User: What is the target, and where does the binder sit on it? These are the sequences.

Target: MIEYSKAKLARAARKHGLKFVILHGSYATERIHKGSDLDIAVLGKQELTSDGELQLYSEFAEIFGDNPRRELDLKTLHKVDSLFRYEVVREGLLLYGNPTEYEQFKAVGYRTYEDARPLRELERMLSEKYQRHLNAISSGYA

Starting binder: MSKEEINERILRRMELADEAFERFKKQVNNGRDNGLLTPEEAEDFIQEFRERAQKLLEEQKKQLVV

Backbone model:
Amino acid sequence: MIEYSKAKLARAARKHGLKFVILHGSYATERIHKGSDLDIAVLGKQELTSDGELQLYSEFAEIFGDNPRRELDLKTLHKVDSLFRYEVVREGLLLYGNPTEYEQFKAVGYRTYEDARPLRELERMLSEKYQRHLNAISSGYA
Amino acid sequence: MSKEEINERILRRMELADEAFERFKKQVNNGRDNGLLTPEEAEDFIQEFRERAQKLLEEQKKQLVV
């Protein structure tokens, strides 16, 4: 398990207006390998500025550690695609934030992913149609 | 479900459709630029995706609003 000061985390989270701090990836799923990153995702009450993200990274590096044996990987959920958000909430462990609000956030993530299933199927079908078209042209070489 | 929740779901679905459309459009335009298909063929693929994605979004919107 990872060790960190819960008090220091709470202070940093409040300072930066964070709503959630989420452990994800190998450390959250207990599939840790030699060289595994420590994957931390955050959601702010508002999108963080670039300077705010840099300061947060420095503070989290002090709180969680960041070194060649276990590098800190910090991502904000504001800037990631919806599939990545779903994966984070599916496997993640809440380190900071209101648990009731987090369950609501997870429910939205699951619903969004499921709502997008017909769109994913459409994209797959039309990409396959396009590839078949290209294959037909290629096979026509004399 | 509140009006704000319905609007949020609609907007998120539109965002996902835009992302999918841009991925598909990039793929087709790349093929056109490399001479793998004509500009007319490329436009046909892109238009079919646009039309079917728009239809899908409208069907999903009806399910949420009513």

Reply: The target is a polymerase beta nucleotidyltransferase domain-containing protein from Candidatus Uhrbacteria. Its site is mostly helical, running from charged Arg111 and Asp115, along a hydrophobic strip of Pro118, Leu119, Leu122 and Leu126, to Lys129, Tyr130, His133 and Leu134. Asp81, Ser82 and Glu123 lie alongside.

The 66-residue minibinder lays two helices against this surface, so every residue numbered above 66 here is the target's. All structures and outcomes are computed predictions about the interface, not measurements. Each trial is compared with the working design, the best so far.

User: What happens when the starting binder takes Gln27Val, Phe45Gly and Glu48Ile?

Reply: It is predicted to bind far worse. Originally, Gln27 hydrogen-bonds with the target's Tyr130, Phe45 rests against Lys129, Tyr130 and His133, and Glu48 forms a salt bridge with Lys129. The variant cannot be placed reliably, but losing an aromatic ring and a charge pair together is plausibly costly.

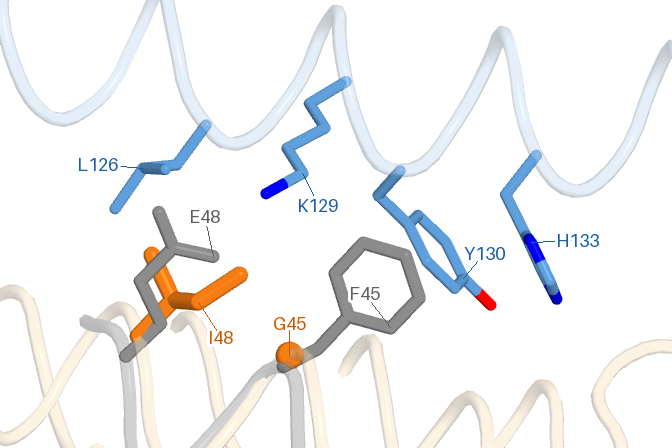
Phe45Gly and Glu48Ile are overlaid on the earlier pose, with old side chains gray, new ones orange, and target Leu126, Lys129, Tyr130 and His133 blue. These views use one predicted model apiece and draw its polar contacts as dashes; the text follows the consensus of the predictions, so the two can differ.

User: What about Arg13His, Phe45Met and Leu56Lys?

Reply: This variant is predicted to bind worse, and it sits differently. His13 hydrogen-bonds to the target's Arg111, whereas Arg13 paired with Asp115. Met45 meets Met125 instead of the Tyr130 patch. Lys56 pairs with Asp115 but approaches positive Arg111 and gives up leucine's contacts with Pro118 and Leu119, probably a poor exchange.

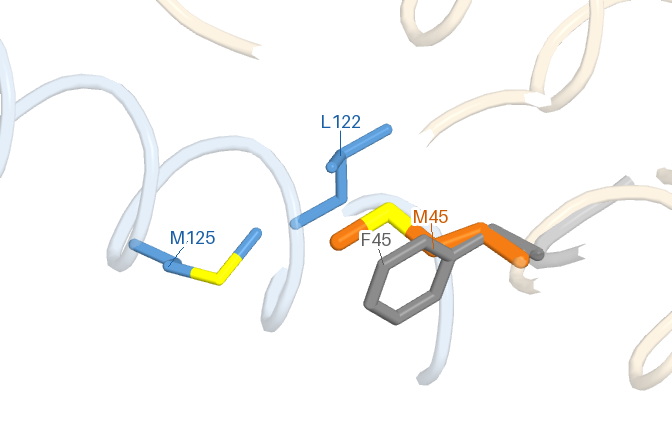
Phe45Met appears beside target Leu122 and Met125, with the old binder overlaid on the new pose.

User: And Arg23Lys, Val28Lys and Glu41Arg?

Reply: Predicted binding is far worse, with no dependable structure. The starting Arg23 pairs with the target's Glu123, Val28 touches Tyr130, and Glu41 only grazes His133. Placing a charge where valine meets an aromatic ring may hurt, though the trial does not separate the mutations.

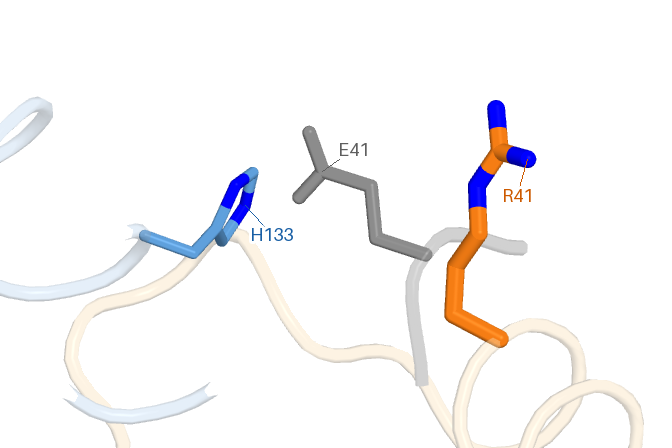
Glu41Arg is overlaid on the earlier pose near target His133.

User: What does Arg12Tyr do alone?

Reply: The design is predicted to bind about the same, so the mutation is not kept. Tyrosine retains contact with the target's Thr112, adds Asp115 and removes a positive charge near Arg85, while the binder's Leu16 reaches Ala116. These apparent gains bring no clear benefit.

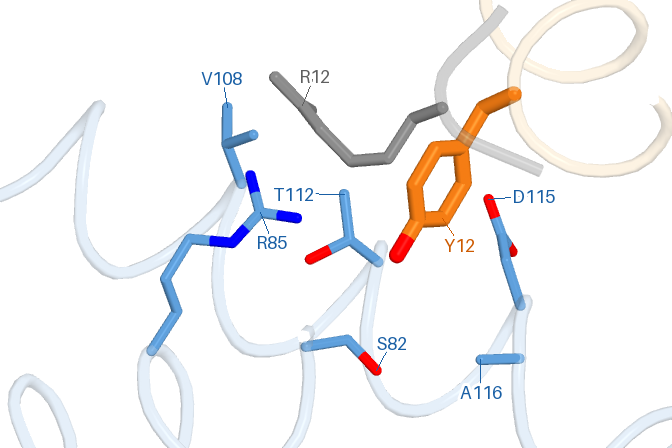
Arg12Tyr is shown among target Arg85, Thr112, Asp115 and Ala116.

User: How do Leu16Thr, Ala17Val and Phe45Ile fare?

Reply: With these, the binder is predicted to bind far worse, and its placement is uncertain. Beforehand, Leu16 touches the target's Ser82, Ala17 touches Leu119, and Phe45 covers the Tyr130 patch. All three replacements branch close to the backbone, which could weaken the helices as well as alter their fit.

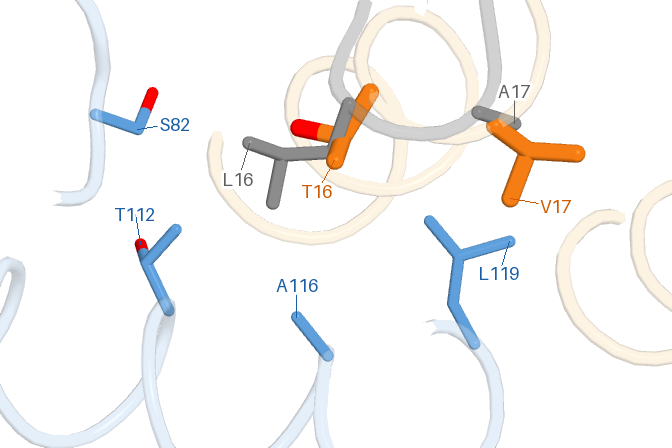
Leu16Thr and Ala17Val are overlaid on the earlier pose by target Ser82, Thr112, Ala116 and Leu119.

User: What comes of Arg13Asn, Glu15Lys and Leu56Ile?

Reply: This combination is predicted to bind better and becomes the working design. Ile56 keeps the target's Pro118 and Leu119 and adds Leu122. Asn13 still touches Asp115, without the salt bridge, and position 15 has no steady contact before or after. Elsewhere, the binder's Leu16 gains Thr112 and Ala116, while Ala20 loses Leu119 and Phe24 loses Tyr130. A closer fit to the hydrophobic strip may help, but no single mutation can be credited.

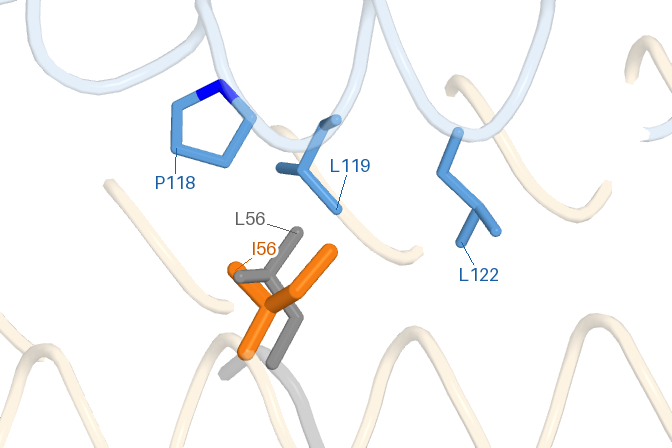
Leu56Ile is shown against target Pro118, Leu119 and Leu122.

User: From there, what about Arg9Ala, Arg23Gln and Leu36Val?

Reply: The prediction is far worse binding. Ala9 cannot make arginine's salt bridge to the target's Asp115, and Gln23 loses the one to Glu123. Val36 touches Leu134 as leucine did. The missing charge pairs seem the likeliest cause, although the binder's Leu16 and Gln27 also lose contacts.

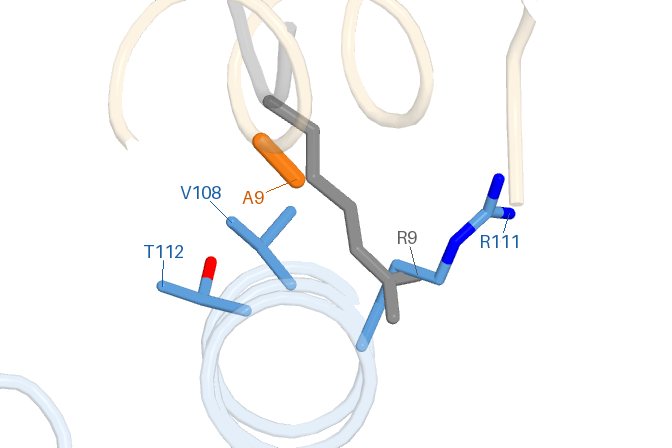
Arg9Ala appears near target Val108, Arg111 and Thr112, with the old binder overlaid on the new pose.

User: And Leu16Phe, Phe49Ala and Arg52Lys?

Reply: That variant is predicted to bind far worse and has no trustworthy pose. In the working design, Leu16 lies against the target's Thr112 and Ala116, Phe49 against Leu122, Glu123 and Leu126, and Arg52 against Leu122 and Met125. Ala49 may leave a central hollow, and Phe16 may crowd its neighbors.

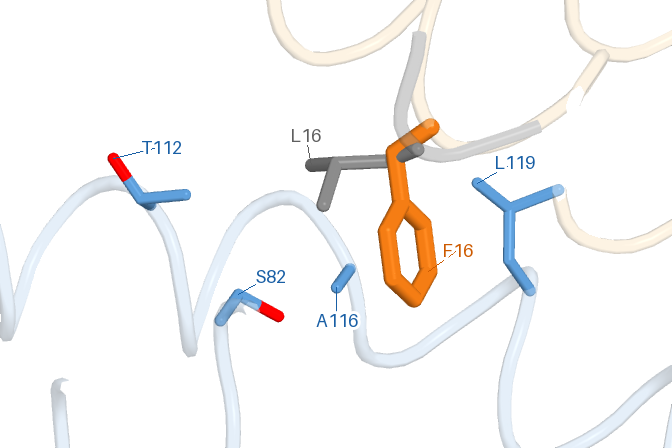
Leu16Phe is overlaid on the earlier pose among target Ser82, Thr112, Ala116 and Leu119.

User: What do Arg12Glu, Leu37Phe and Glu48Gln give?

Reply: They give worse predicted binding. Glu12 removes a positive charge near the target's Arg111 and touches Thr112, while Phe37 extends leucine's Tyr130 contact to His133 and Leu134. However, Gln48 reduces the Lys129 salt bridge to a hydrogen bond, a loss that may outweigh the added packing.

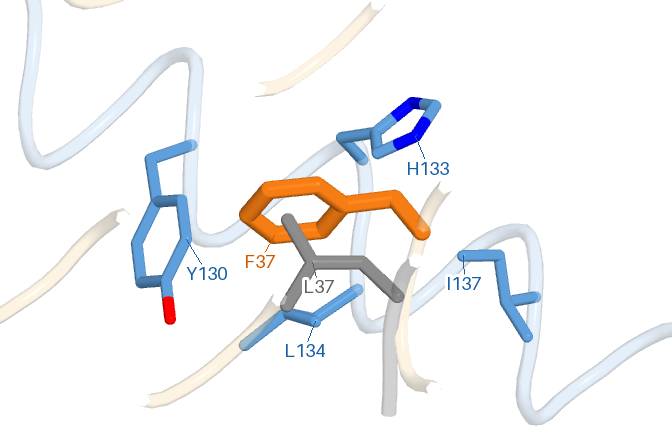
Leu37Phe is shown with target Tyr130, His133, Leu134 and Ile137.

User: How does the trial of Arg12Tyr, Ala17Trp and Ile56Leu go?

Reply: The result is predicted to bind worse. Tyr12 trades arginine's closeness to the target's Arg111 for contacts with Ser82 and Thr112. Trp17 meets only Leu119, as alanine did, and Leu56 loses Leu119. The binder's Leu16 also leaves Thr112 and Ala116, so the bulky tryptophan may be disturbing nearby packing.

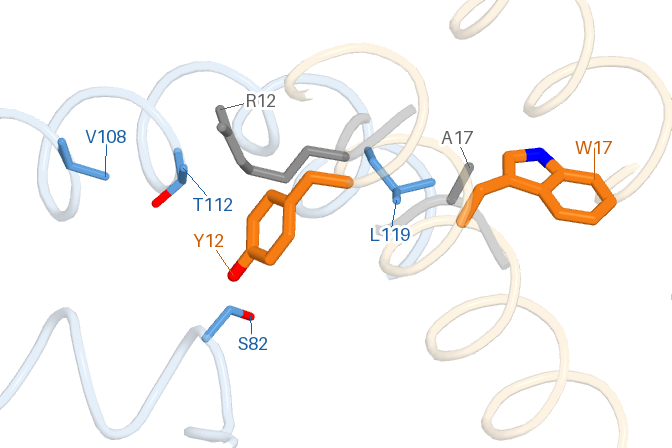
Arg12Tyr and Ala17Trp appear beside target Ser82, Val108, Thr112 and Leu119.

User: What about Leu16Val, Phe24Tyr and Arg52Gln?

Reply: Better binding is predicted, and all three are carried forward. Position 16 shifts from the target's Thr112 and Ala116 to Leu119. Tyr24 keeps Leu126, and Gln52 keeps Leu122 but not Met125. The binder's unchanged Glu19 now touches Asp81 and hydrogen-bonds to Ser82, including its backbone. The smaller valine may permit this approach, though its effect is not isolated.

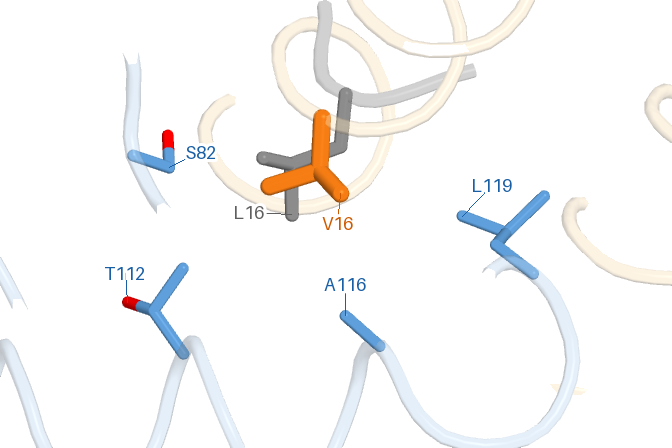
Leu16Val is shown among target Ser82, Thr112, Ala116 and Leu119.

User: What does Arg9His do by itself?

Reply: This single mutation makes predicted binding far worse. Histidine still touches the target's Arg111, but offers Asp115 a hydrogen bond in place of a salt bridge. Since histidine is shorter and mostly neutral, arginine's reach and charge appear to matter, even with positive Arg111 nearby.

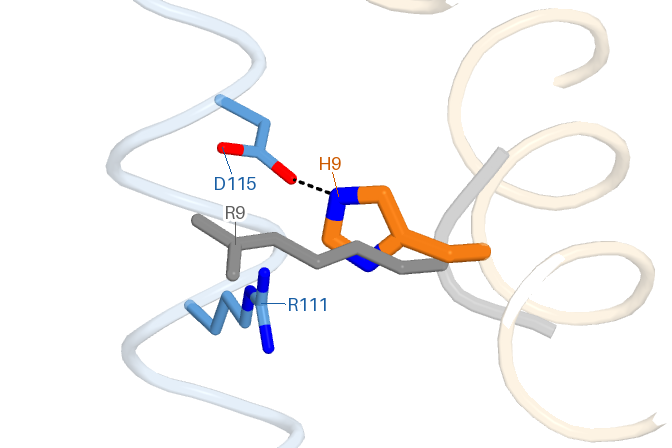
Arg9His appears with target Arg111 and Asp115.

User: And Arg23Gln, Phe49Leu and Gln52Ile?

Reply: The binder is predicted to bind far worse, and its new contacts cannot be assigned. In the working design, Arg23 pairs with the target's Asp81 and Glu123, Phe49 covers Leu122, Glu123 and Leu126, and Gln52 touches Leu122. Neutral glutamine cannot form those salt bridges, and leucine may fill the ring's space poorly.

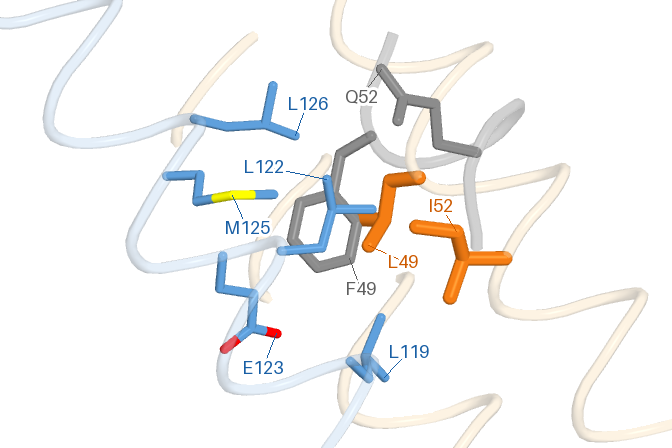
Phe49Leu and Gln52Ile are shown near target Leu122, Glu123, Met125 and Leu126.

User: What happens with Glu19Met, Arg23Leu and Glu48Arg?

Reply: Binding is predicted to be far worse here too, with no reliable arrangement. The mutations remove the side chains that hydrogen-bond to the target's Ser82 and pair with Asp81, Glu123 and Lys129. Arg48 could also repel Lys129, which glutamate attracted.

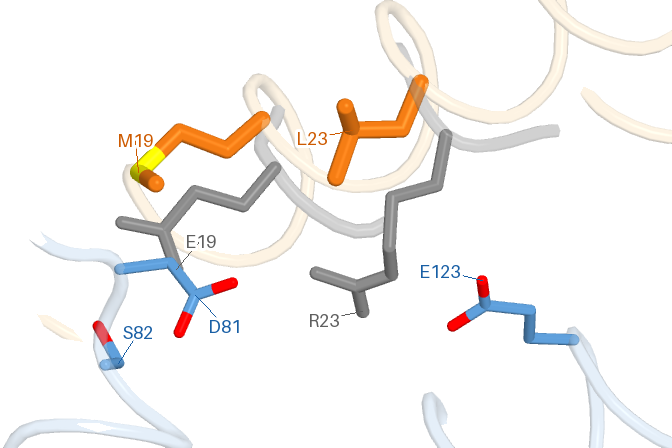
Glu19Met and Arg23Leu are overlaid on the earlier pose by target Asp81, Ser82 and Glu123.

User: How about Glu41Leu, Glu48Trp and Phe49Gly?

Reply: This design is predicted to bind far worse. Position 41 still only brushes the target's His133. Trp48 lies across Met125, Leu126 and Lys129 but forfeits the salt bridge, and Gly49 retains just a faint touch on Leu126. Bulk at 48 apparently cannot make up for the missing charge and ring.

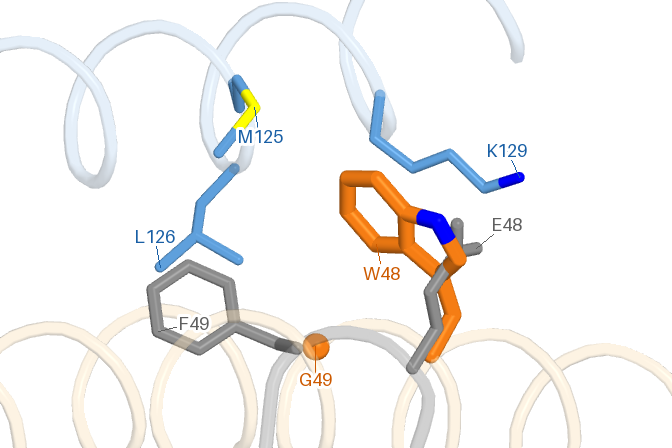
Glu48Trp and Phe49Gly appear by target Met125, Leu126 and Lys129, with the old binder overlaid on the new pose.

User: What does Gln60Phe do?

Reply: The variant is predicted to bind better and becomes the working design. Glutamine's hydrogen bond to the backbone of the target's Asp115 gives way to a ring resting against that residue. The binder's Asn13 switches its hydrogen bond to that backbone, while Arg12 gains packing against Thr112 and Val16 against Ala116. The benefit may come from adding packing while the backbone keeps a partner.

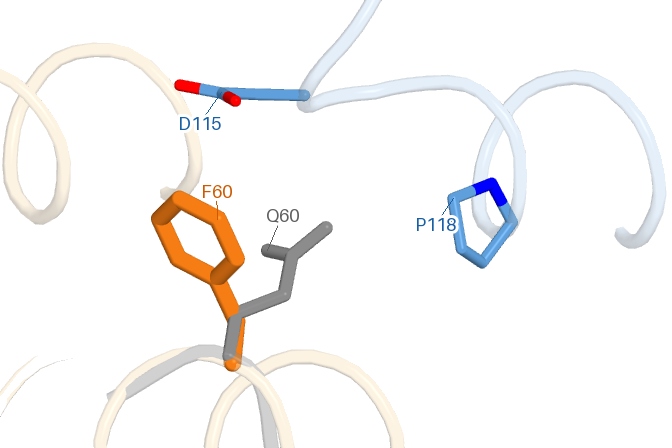
Gln60Phe is shown beside target Asp115 and Pro118.

User: And Glu41Lys?

Reply: Predicted binding is essentially unchanged, so Glu41 stays. Lysine lies against the target's His133, which glutamate hardly reaches, suggesting that this peripheral contact adds little.

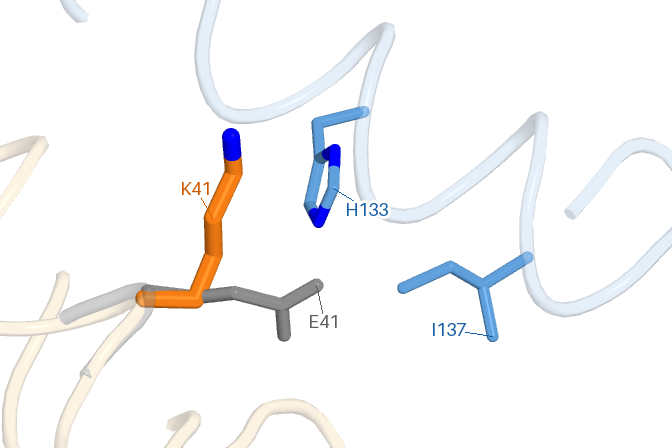
Glu41Lys appears near target His133 and Ile137.

User: Which design is best overall?

Reply: It carries Arg13Asn, Glu15Lys, Leu16Val, Phe24Tyr, Arg52Gln, Leu56Ile and Gln60Phe, and is predicted to bind far better than the start, with a confidently modelled interface.

Final binder: MSKEEINERILRNMKVADEAFERYKKQVNNGRDNGLLTPEEAEDFIQEFREQAQKILEEFKKQLVV

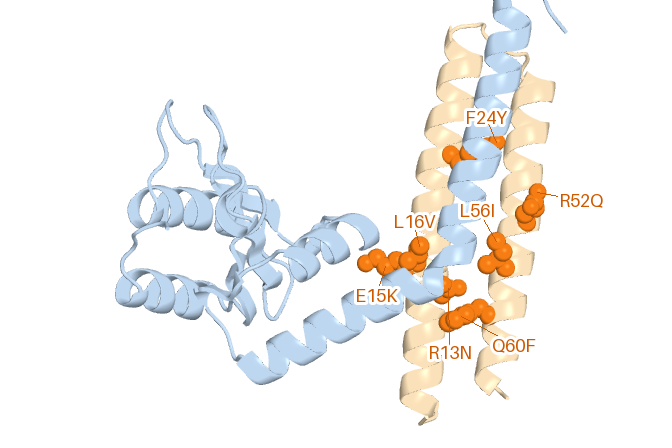
The whole final complex shows the target in pale blue and the binder in pale orange, with side chains that differ from the start as orange spheres.

User: What does this target want from a binder?

Reply: The predictions favor a hydrophobic center flanked by matched charges. On the binder, Val16, Ala17, Tyr24, Phe49 and Ile56 cover the target's leucine strip, while Phe45 covers the Tyr130 patch. Around these, Arg9 pairs with the target's Asp115, Arg23 with Asp81 and Glu123, and Glu48 with Lys129, and Glu19 hydrogen-bonds to Ser82.

The clearest evidence, from single mutations, supports arginine at 9 and phenylalanine at 60, whereas positions 12 and 41 each tolerate a substitution. Every trial altering Arg23, Phe45, Glu48 or Phe49 is predicted to bind worse, though always with other mutations present. With that caveat, the predictions argue against removing or reversing the paired charges, shrinking the rings at 45 and 49, adding bulky rings at 16 or 17, or putting a charge at 28 or 56.